# Nanobody replacements against a Bacillota integron-associated effector binding protein

The target was an integron-associated effector binding protein domain-containing protein from Bacillota.

Target sequence: MYKTIPGGKYAVFTHTGSLKSLPLTYQYIWGTWSLTTQEKLDGREDFELYDERFLGFYHPDSQTDIYIPVQ

Starting nanobody, numbered sequentially along the chain: QLQLVESGGGLVQAGGSLRLSCTASGRALMLGWFRQGPGKEREFVASINDGDGTTYYADSVKGRFTISRDNAKNTLYLQMNSLKSEDTAVYYCAKLNLIFRLGRFYPTEILAVWGKGTRVTVSS

All structures and binding outcomes below were computed rather than measured.

## Phe100Arg and Leu111Asn

Taken together, Phe100Arg and Leu111Asn were predicted to bind the target more tightly than the starting design. Arg100 kept phenylalanine's backbone hydrogen bond to target Glu48 and its packing against Glu48 and Tyr50, while adding a salt bridge to Glu48. Leu111 had only grazed target Lys3 and Tyr67, whereas Asn111 hydrogen-bonded to Lys3. Either polar pairing could have contributed. This candidate became the reference, the design on which further replacements were made.

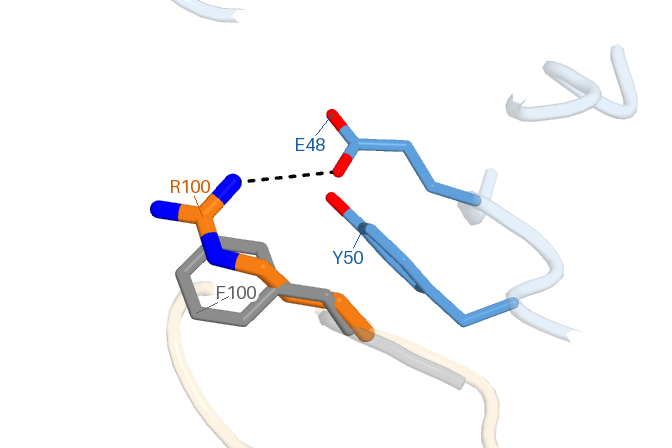
Phe100Arg beside target Glu48 and Tyr50, with the old side chain gray, the new one orange and target residues blue. Here and below, any dashes link polar atoms that lie close in one sampled model; the discussion ignores those that don't recur across predictions.

## Leu98Asp and Arg100Glu

The Leu98Asp and Arg100Glu candidate was computed to have far lower affinity. In the reference, these positions made backbone hydrogen bonds to target Tyr50 and Glu48, respectively. The candidate could not be placed reliably, but two new carboxylates near an acidic strand may have been repelled.

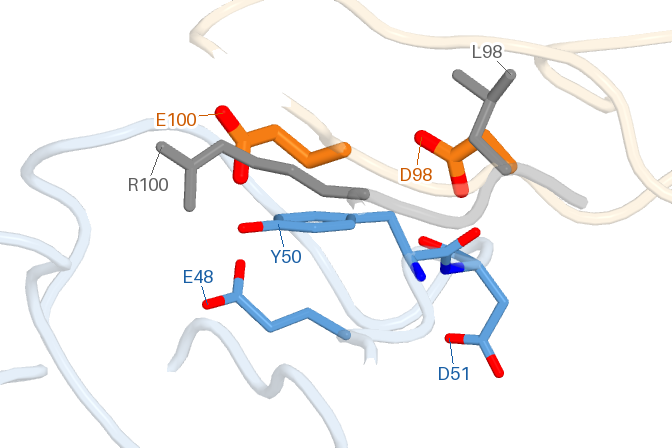
Arg100Glu and Leu98Asp laid onto the earlier pose, with target Glu48, Tyr50 and Asp51.

## Leu29Met, Asn97Asp and Phe105Leu

Modeling suggested that Leu29Met, Asn97Asp and Phe105Leu greatly loosened binding. Leu29 had rested against target Tyr50 and Asp51, Asn97 against Asp51, and Phe105 against Tyr50. No dependable binding arrangement emerged. An acid facing target Asp51 and the loss of an aromatic partner for Tyr50 were both plausible causes.

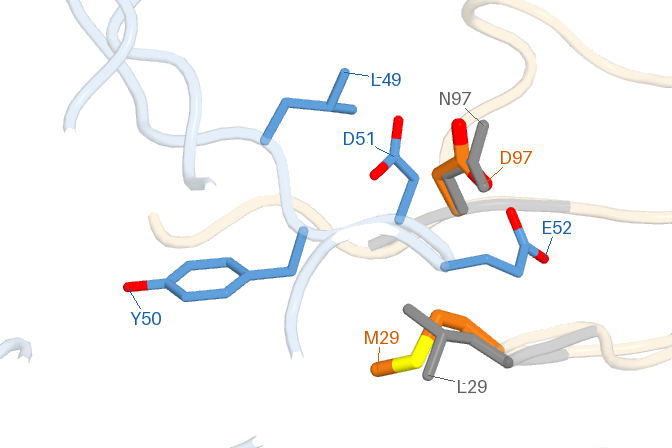
Asn97Asp and Leu29Met with target Leu49, Tyr50, Asp51 and Glu52.

## Asn97Arg, Arg100His and Leu102Lys

Under Asn97Arg, Arg100His and Leu102Lys, the interface was expected to weaken. Arg97 and Lys102 formed salt bridges to target Asp51 and Glu45, where their predecessors had simply packed. His100 retained the backbone bond to target Glu48 but exchanged the salt bridge for a hydrogen bond. These contacts did not readily explain the loss, and pairing more target acids was evidently no guarantee of improvement.

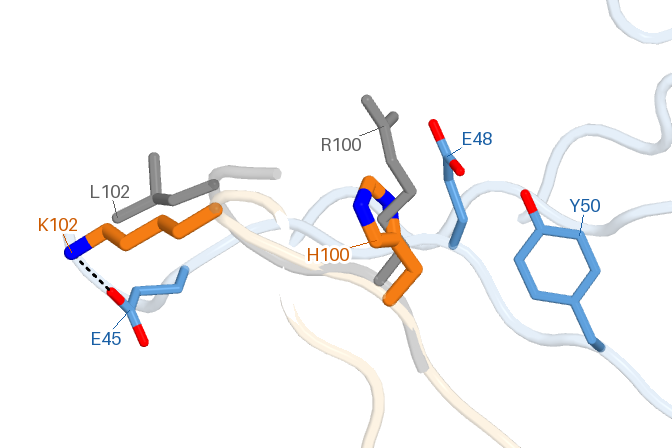
Arg100His and Leu102Lys with target Glu45, Glu48 and Tyr50.

## Asn97Lys and Arg100Tyr

The sequence containing Asn97Lys and Arg100Tyr was predicted to bind far more loosely. Its position on the target was too uncertain to assign contacts. Tyrosine could not reproduce the salt bridge to target Glu48, and lysine may have fitted poorly where the shorter Asn97 had met target Asp51.

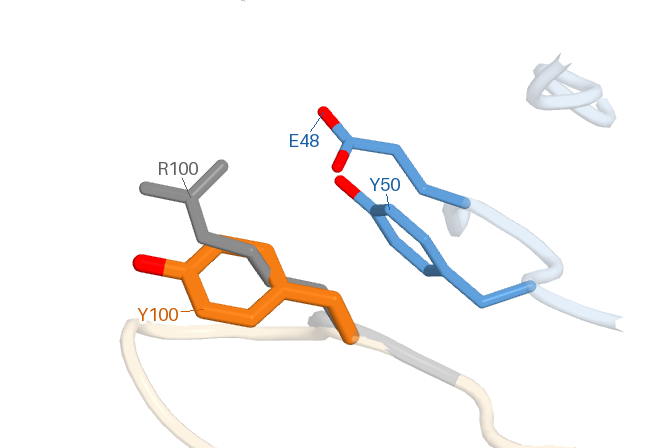
Arg100Tyr with target Glu48 and Tyr50.

## Asn97Tyr and Ile99His

As a pair, Asn97Tyr and Ile99His gave much weaker predicted binding than the reference, with no trustworthy model of the complex. Ile99 had lain along target Phe47, Glu48 and Leu49, and polar histidine probably suited the two hydrophobic side chains less well. Tyrosine also added considerable bulk where Asn97 had touched target Asp51.

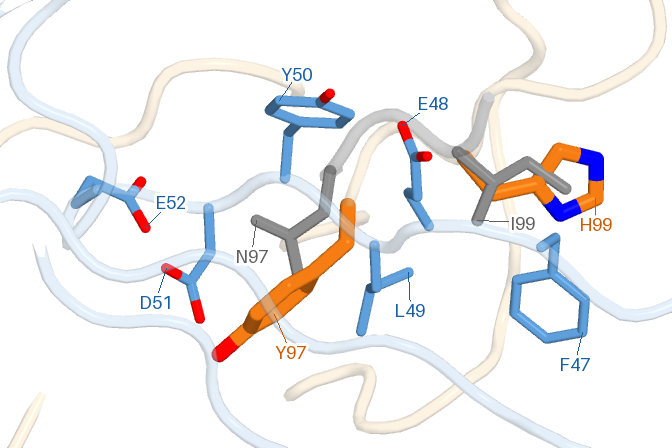
Ile99His and Asn97Tyr with the target stretch from Phe47 to Glu52.

## Leu29Val

Leu29Val was computed to roughly preserve affinity. Valine still packed against target Asp51 but lost leucine's contact with Tyr50 and its backbone hydrogen bond to Glu52. Elsewhere, binder Ile110 reached target Tyr67 and binder Asn111 hydrogen-bonded to target Asp51, perhaps compensating. The reference kept Leu29.

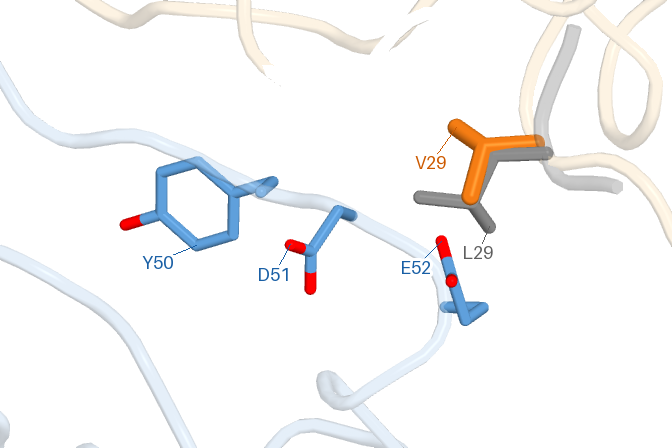
Leu29Val with target Tyr50, Asp51 and Glu52.

## Leu102Ser

The modeled complex suggested that Leu102Ser tightened binding. Leucine had placed a nonpolar side chain against Glu45 in a target loop, whereas serine hydrogen-bonded to it. A small polar residue was probably a better neighbor for that carboxylate, although binder Asn111 also gained a hydrogen bond to target Asp51. Ser102 was carried forward in the new reference.

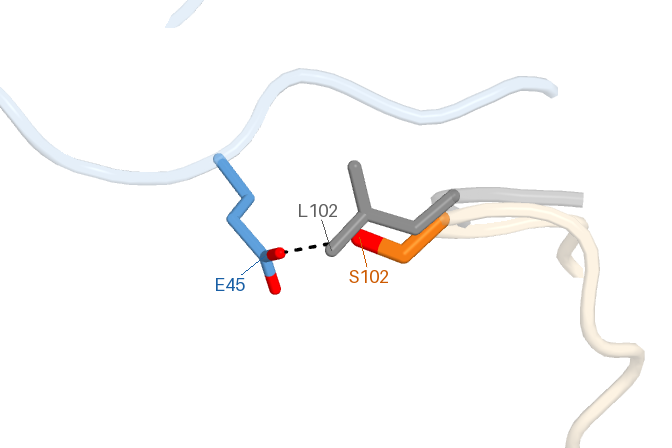
Leu102Ser with target Glu45.

## Arg100Leu, Ile110Tyr and Asn111Trp

With Arg100Leu, Ile110Tyr and Asn111Trp, the predicted interface became weaker, and the nanobody shifted. Leu100 packed against target Glu45, giving up arginine's bonds to Glu48. Neither new aromatic residue held a steady contact, whereas Ile110 had covered target Ile5, Phe47, Leu49 and Tyr67, and Asn111 had bonded to target Lys3 and Asp51. Binder Lys95 also lost its salt bridge to target Glu52. The rings may have been too large for the original arrangement.

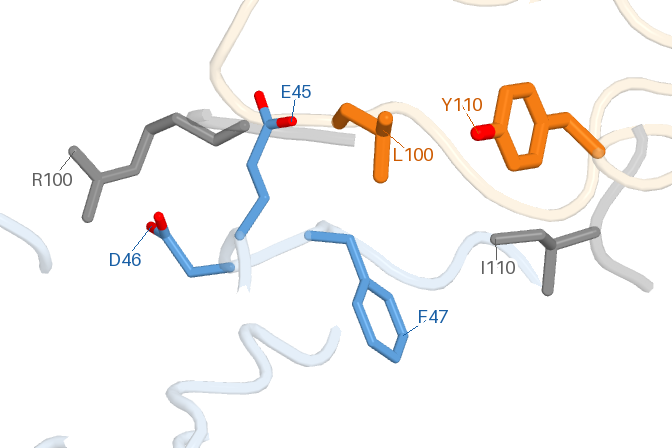
Arg100Leu and Ile110Tyr with target Glu45, Asp46 and Phe47, the old binder laid onto the new pose.

## Ile99Leu, Ser102His and Ile110Thr

The sequence carrying Ile99Leu, Ser102His and Ile110Thr bound far more loosely in the prediction. Leu99 touched target Ile5 and Phe47 but left Glu48 and Leu49. His102 lost serine's hydrogen bond to target Glu45, and Thr110 retained only Leu49 of the target's hydrophobic patch. Binder Asn111 lost its hydrogen bonds too. Poorer coverage of the patch may have contributed, though no replacement was isolated.

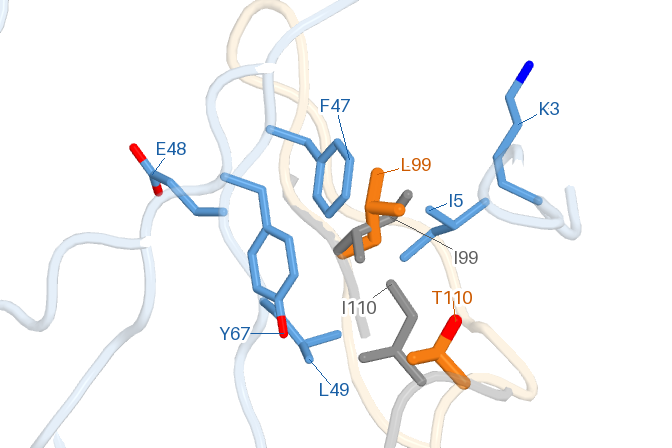
Ile110Thr and Ile99Leu with target Lys3, Ile5, Phe47, Glu48, Leu49 and Tyr67.

## Arg100Lys

Taken alone, Arg100Lys was predicted to bind about as tightly as the reference. Lysine kept the backbone bond to target Glu48 and packed against Tyr50, but made no salt bridge. That bridge therefore appeared dispensable, at least with other packing available. Arg100 stayed.

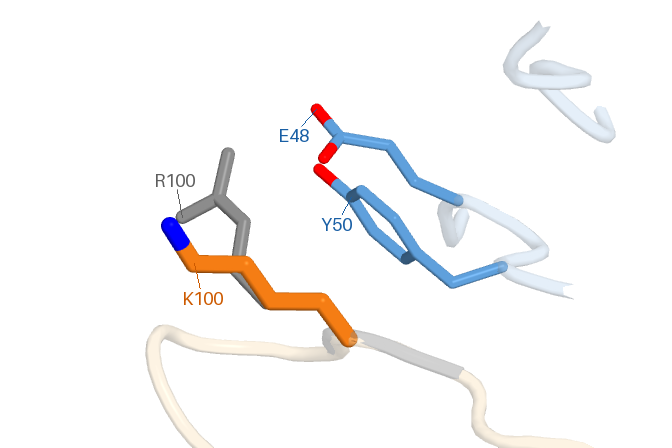
Arg100Lys with target Glu48 and Tyr50.

## Ala28Val, Asp50Met and Gly51Leu

The Ala28Val, Asp50Met and Gly51Leu candidate was computed to have much higher affinity. None of the original residues had made a steady target contact. Leu51 now packed against Phe54 in a target loop, Val28 brushed target Glu52, and Met50 still had no steady partner. Binder Arg100 gained packing against target Glu48, while binder Asn111 lost its hydrogen bonds.

The new hydrophobic contact offered one explanation, and removing a negative charge from a binder facing an acidic surface offered another. All three replacements entered the reference.

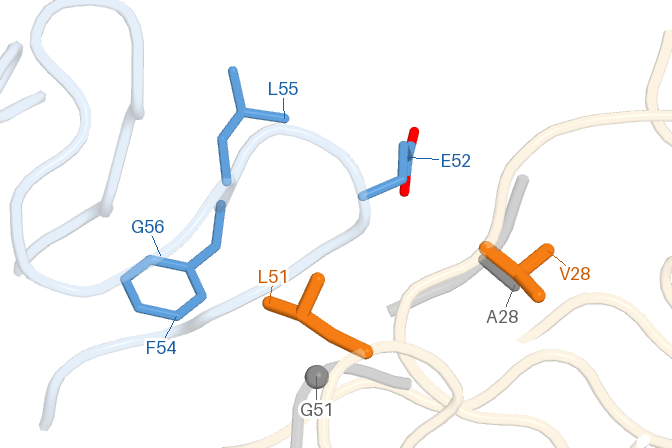
Gly51Leu and Ala28Val with target Glu52, Phe54, Leu55 and Gly56, the old binder laid onto the new pose.

## Arg101Ile, Ile110Leu and Asn111Phe

Modeling suggested that Arg101Ile, Ile110Leu and Asn111Phe left binding essentially unchanged. Ile101 still packed against target Glu45 and Phe47, but Glu45 lost both its salt bridge and its hydrogen bond from binder Ser102. Leu110 gave up target Leu49, which Phe111 covered instead. New packing, including binder Phe34 and Phe44 against target Tyr2, may have balanced the polar losses. The candidate was not adopted.

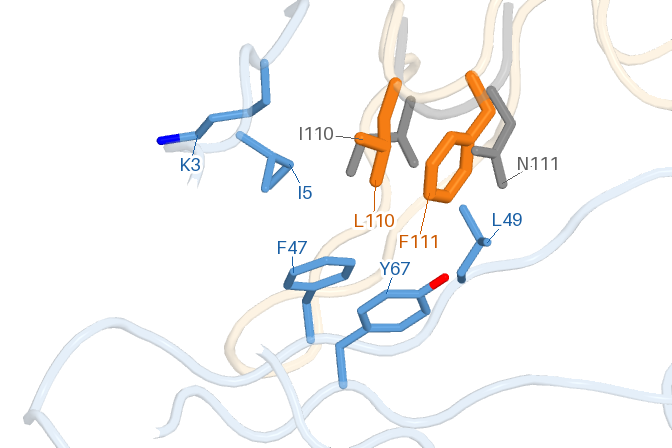
Ile110Leu and Asn111Phe with target Lys3, Ile5, Phe47, Leu49 and Tyr67.

## Val28Ala and Arg100Met

Under Val28Ala and Arg100Met, a weaker interface was predicted. Ala28, like valine, only skimmed target Glu52. Met100 preserved the backbone bond and packing with target Glu48 but lost the salt bridge. Since lysine had managed without that bridge, the cost may have come from losing the positive charge altogether, or from an effect of Val28 not evident in the contacts.

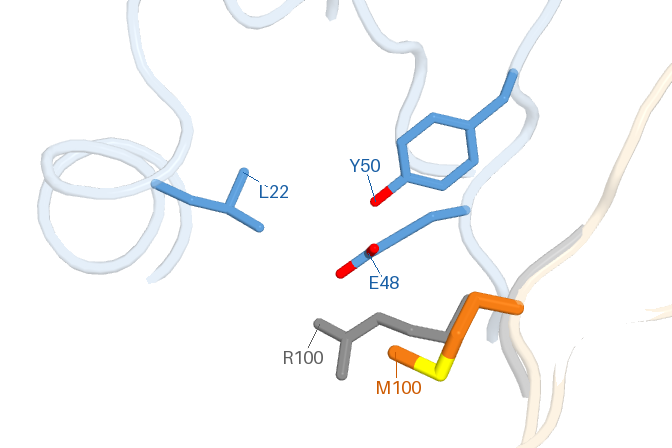
Arg100Met with target Leu22, Glu48 and Tyr50.

## Arg100Tyr and Asn111Glu

The sequence containing Arg100Tyr and Asn111Glu was expected to bind with similar tightness, and the reference stood. Tyr100 kept the backbone bond and packing with target Glu48, without the salt bridge. Glu111 replaced asparagine's glancing contacts with a salt bridge to target Lys3, although it sat near the like charge of target Asp51. Tolerance of Tyr100 here cast suspicion on Asn97Lys in the earlier pairing, though the surrounding sequence differed.

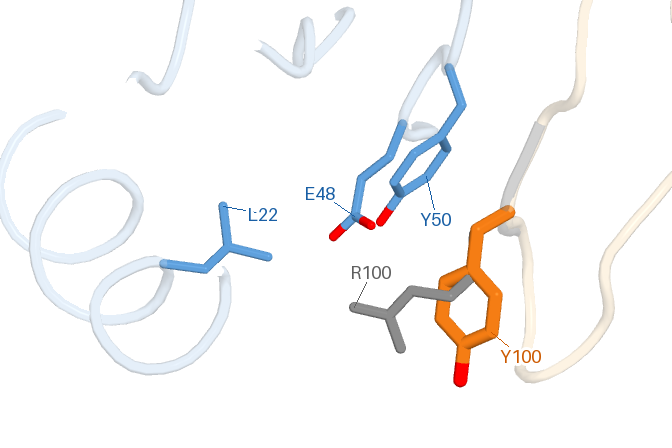
Arg100Tyr with target Leu22, Glu48 and Tyr50.

## Asn111Phe

On its own, Asn111Phe roughly matched the reference in predicted binding. Phenylalanine packed against target Ile5 and Leu49, where asparagine had made little contact, but binder Ile110 lost its hold on Leu49. Packing seemed mostly to have been redistributed, and Asn111 was retained.

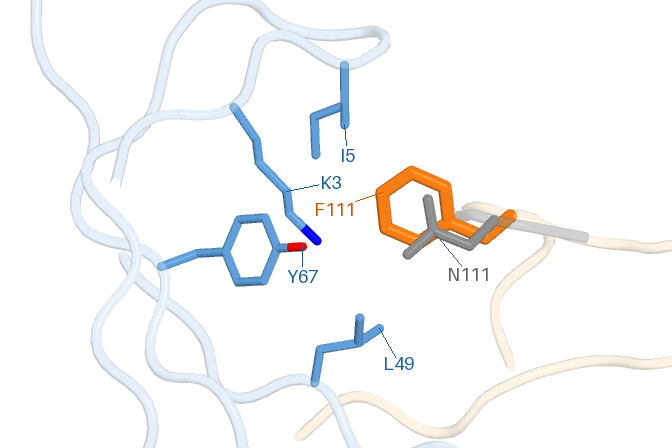
Asn111Phe with target Lys3, Ile5, Leu49 and Tyr67.

## Arg27His and Leu51Phe

Arg27His with Leu51Phe was computed to lower affinity. Arg27 had hydrogen-bonded to the target backbone at Glu52 and Phe54, whereas the shorter histidine engaged only Glu52. Phe51 lost leucine's packing against target Phe54 and merely grazed Gly56. Either replacement could have loosened the hold on this loop, and neither was kept.

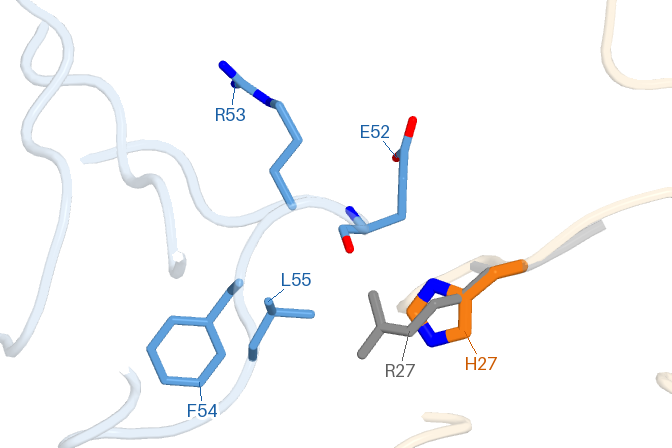
Arg27His with target Glu52, Arg53, Phe54 and Leu55.

## Ala28Val, Asp50Met, Gly51Leu, Phe100Arg, Leu102Ser and Leu111Asn

The best design combined these six replacements. Its interface was modeled with confidence, and its predicted binding was far stronger than that of the start.

Final nanobody: QLQLVESGGGLVQAGGSLRLSCTASGRVLMLGWFRQGPGKEREFVASINMLDGTTYYADSVKGRFTISRDNAKNTLYLQMNSLKSEDTAVYYCAKLNLIRRSGRFYPTEINAVWGKGTRVTVSS

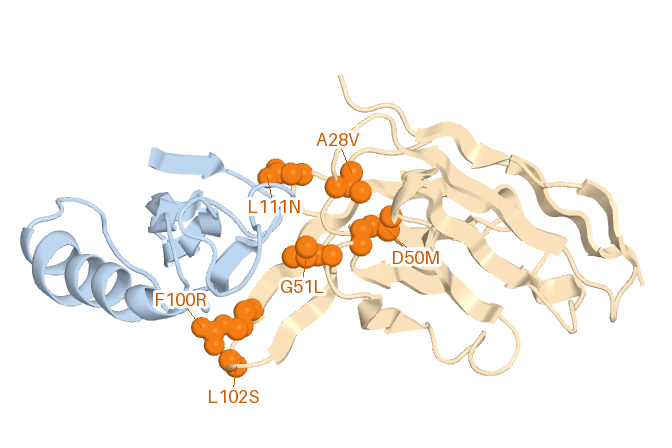
The final complex, with the target pale blue, the binder pale orange and side chains that differ from the start as orange spheres.

The predictions favored a binder whose Leu98 and Arg100 paired backbone to backbone with the target strand at Tyr50 and Glu48. Aliphatic side chains at binder positions 99 and 110 covered the target's hydrophobic patch around Phe47 and Leu49, while binder Leu29 and Phe105 met target Tyr50. Binder Arg27 and Leu51 held the target loop around Phe54, with a long hydrogen-bond donor and an aliphatic contact.

The target's acids were best served by polar or basic partners: binder Arg101 and Ser102 for Glu45, Asn97 for Asp51, Lys95 for Glu52, and arginine or lysine at 100 for Glu48. Tyr100 and Ile101 were each tolerated in one combination, and position 111 accepted varied chemistry.

The predictions disfavored acids at binder positions 97, 98 and 100, and polar or bulky substitutes at 99 and 110. Every candidate that replaced Asn97 also fared worse. These cautions all came from combined replacements, so the cost of each individual change remained uncertain.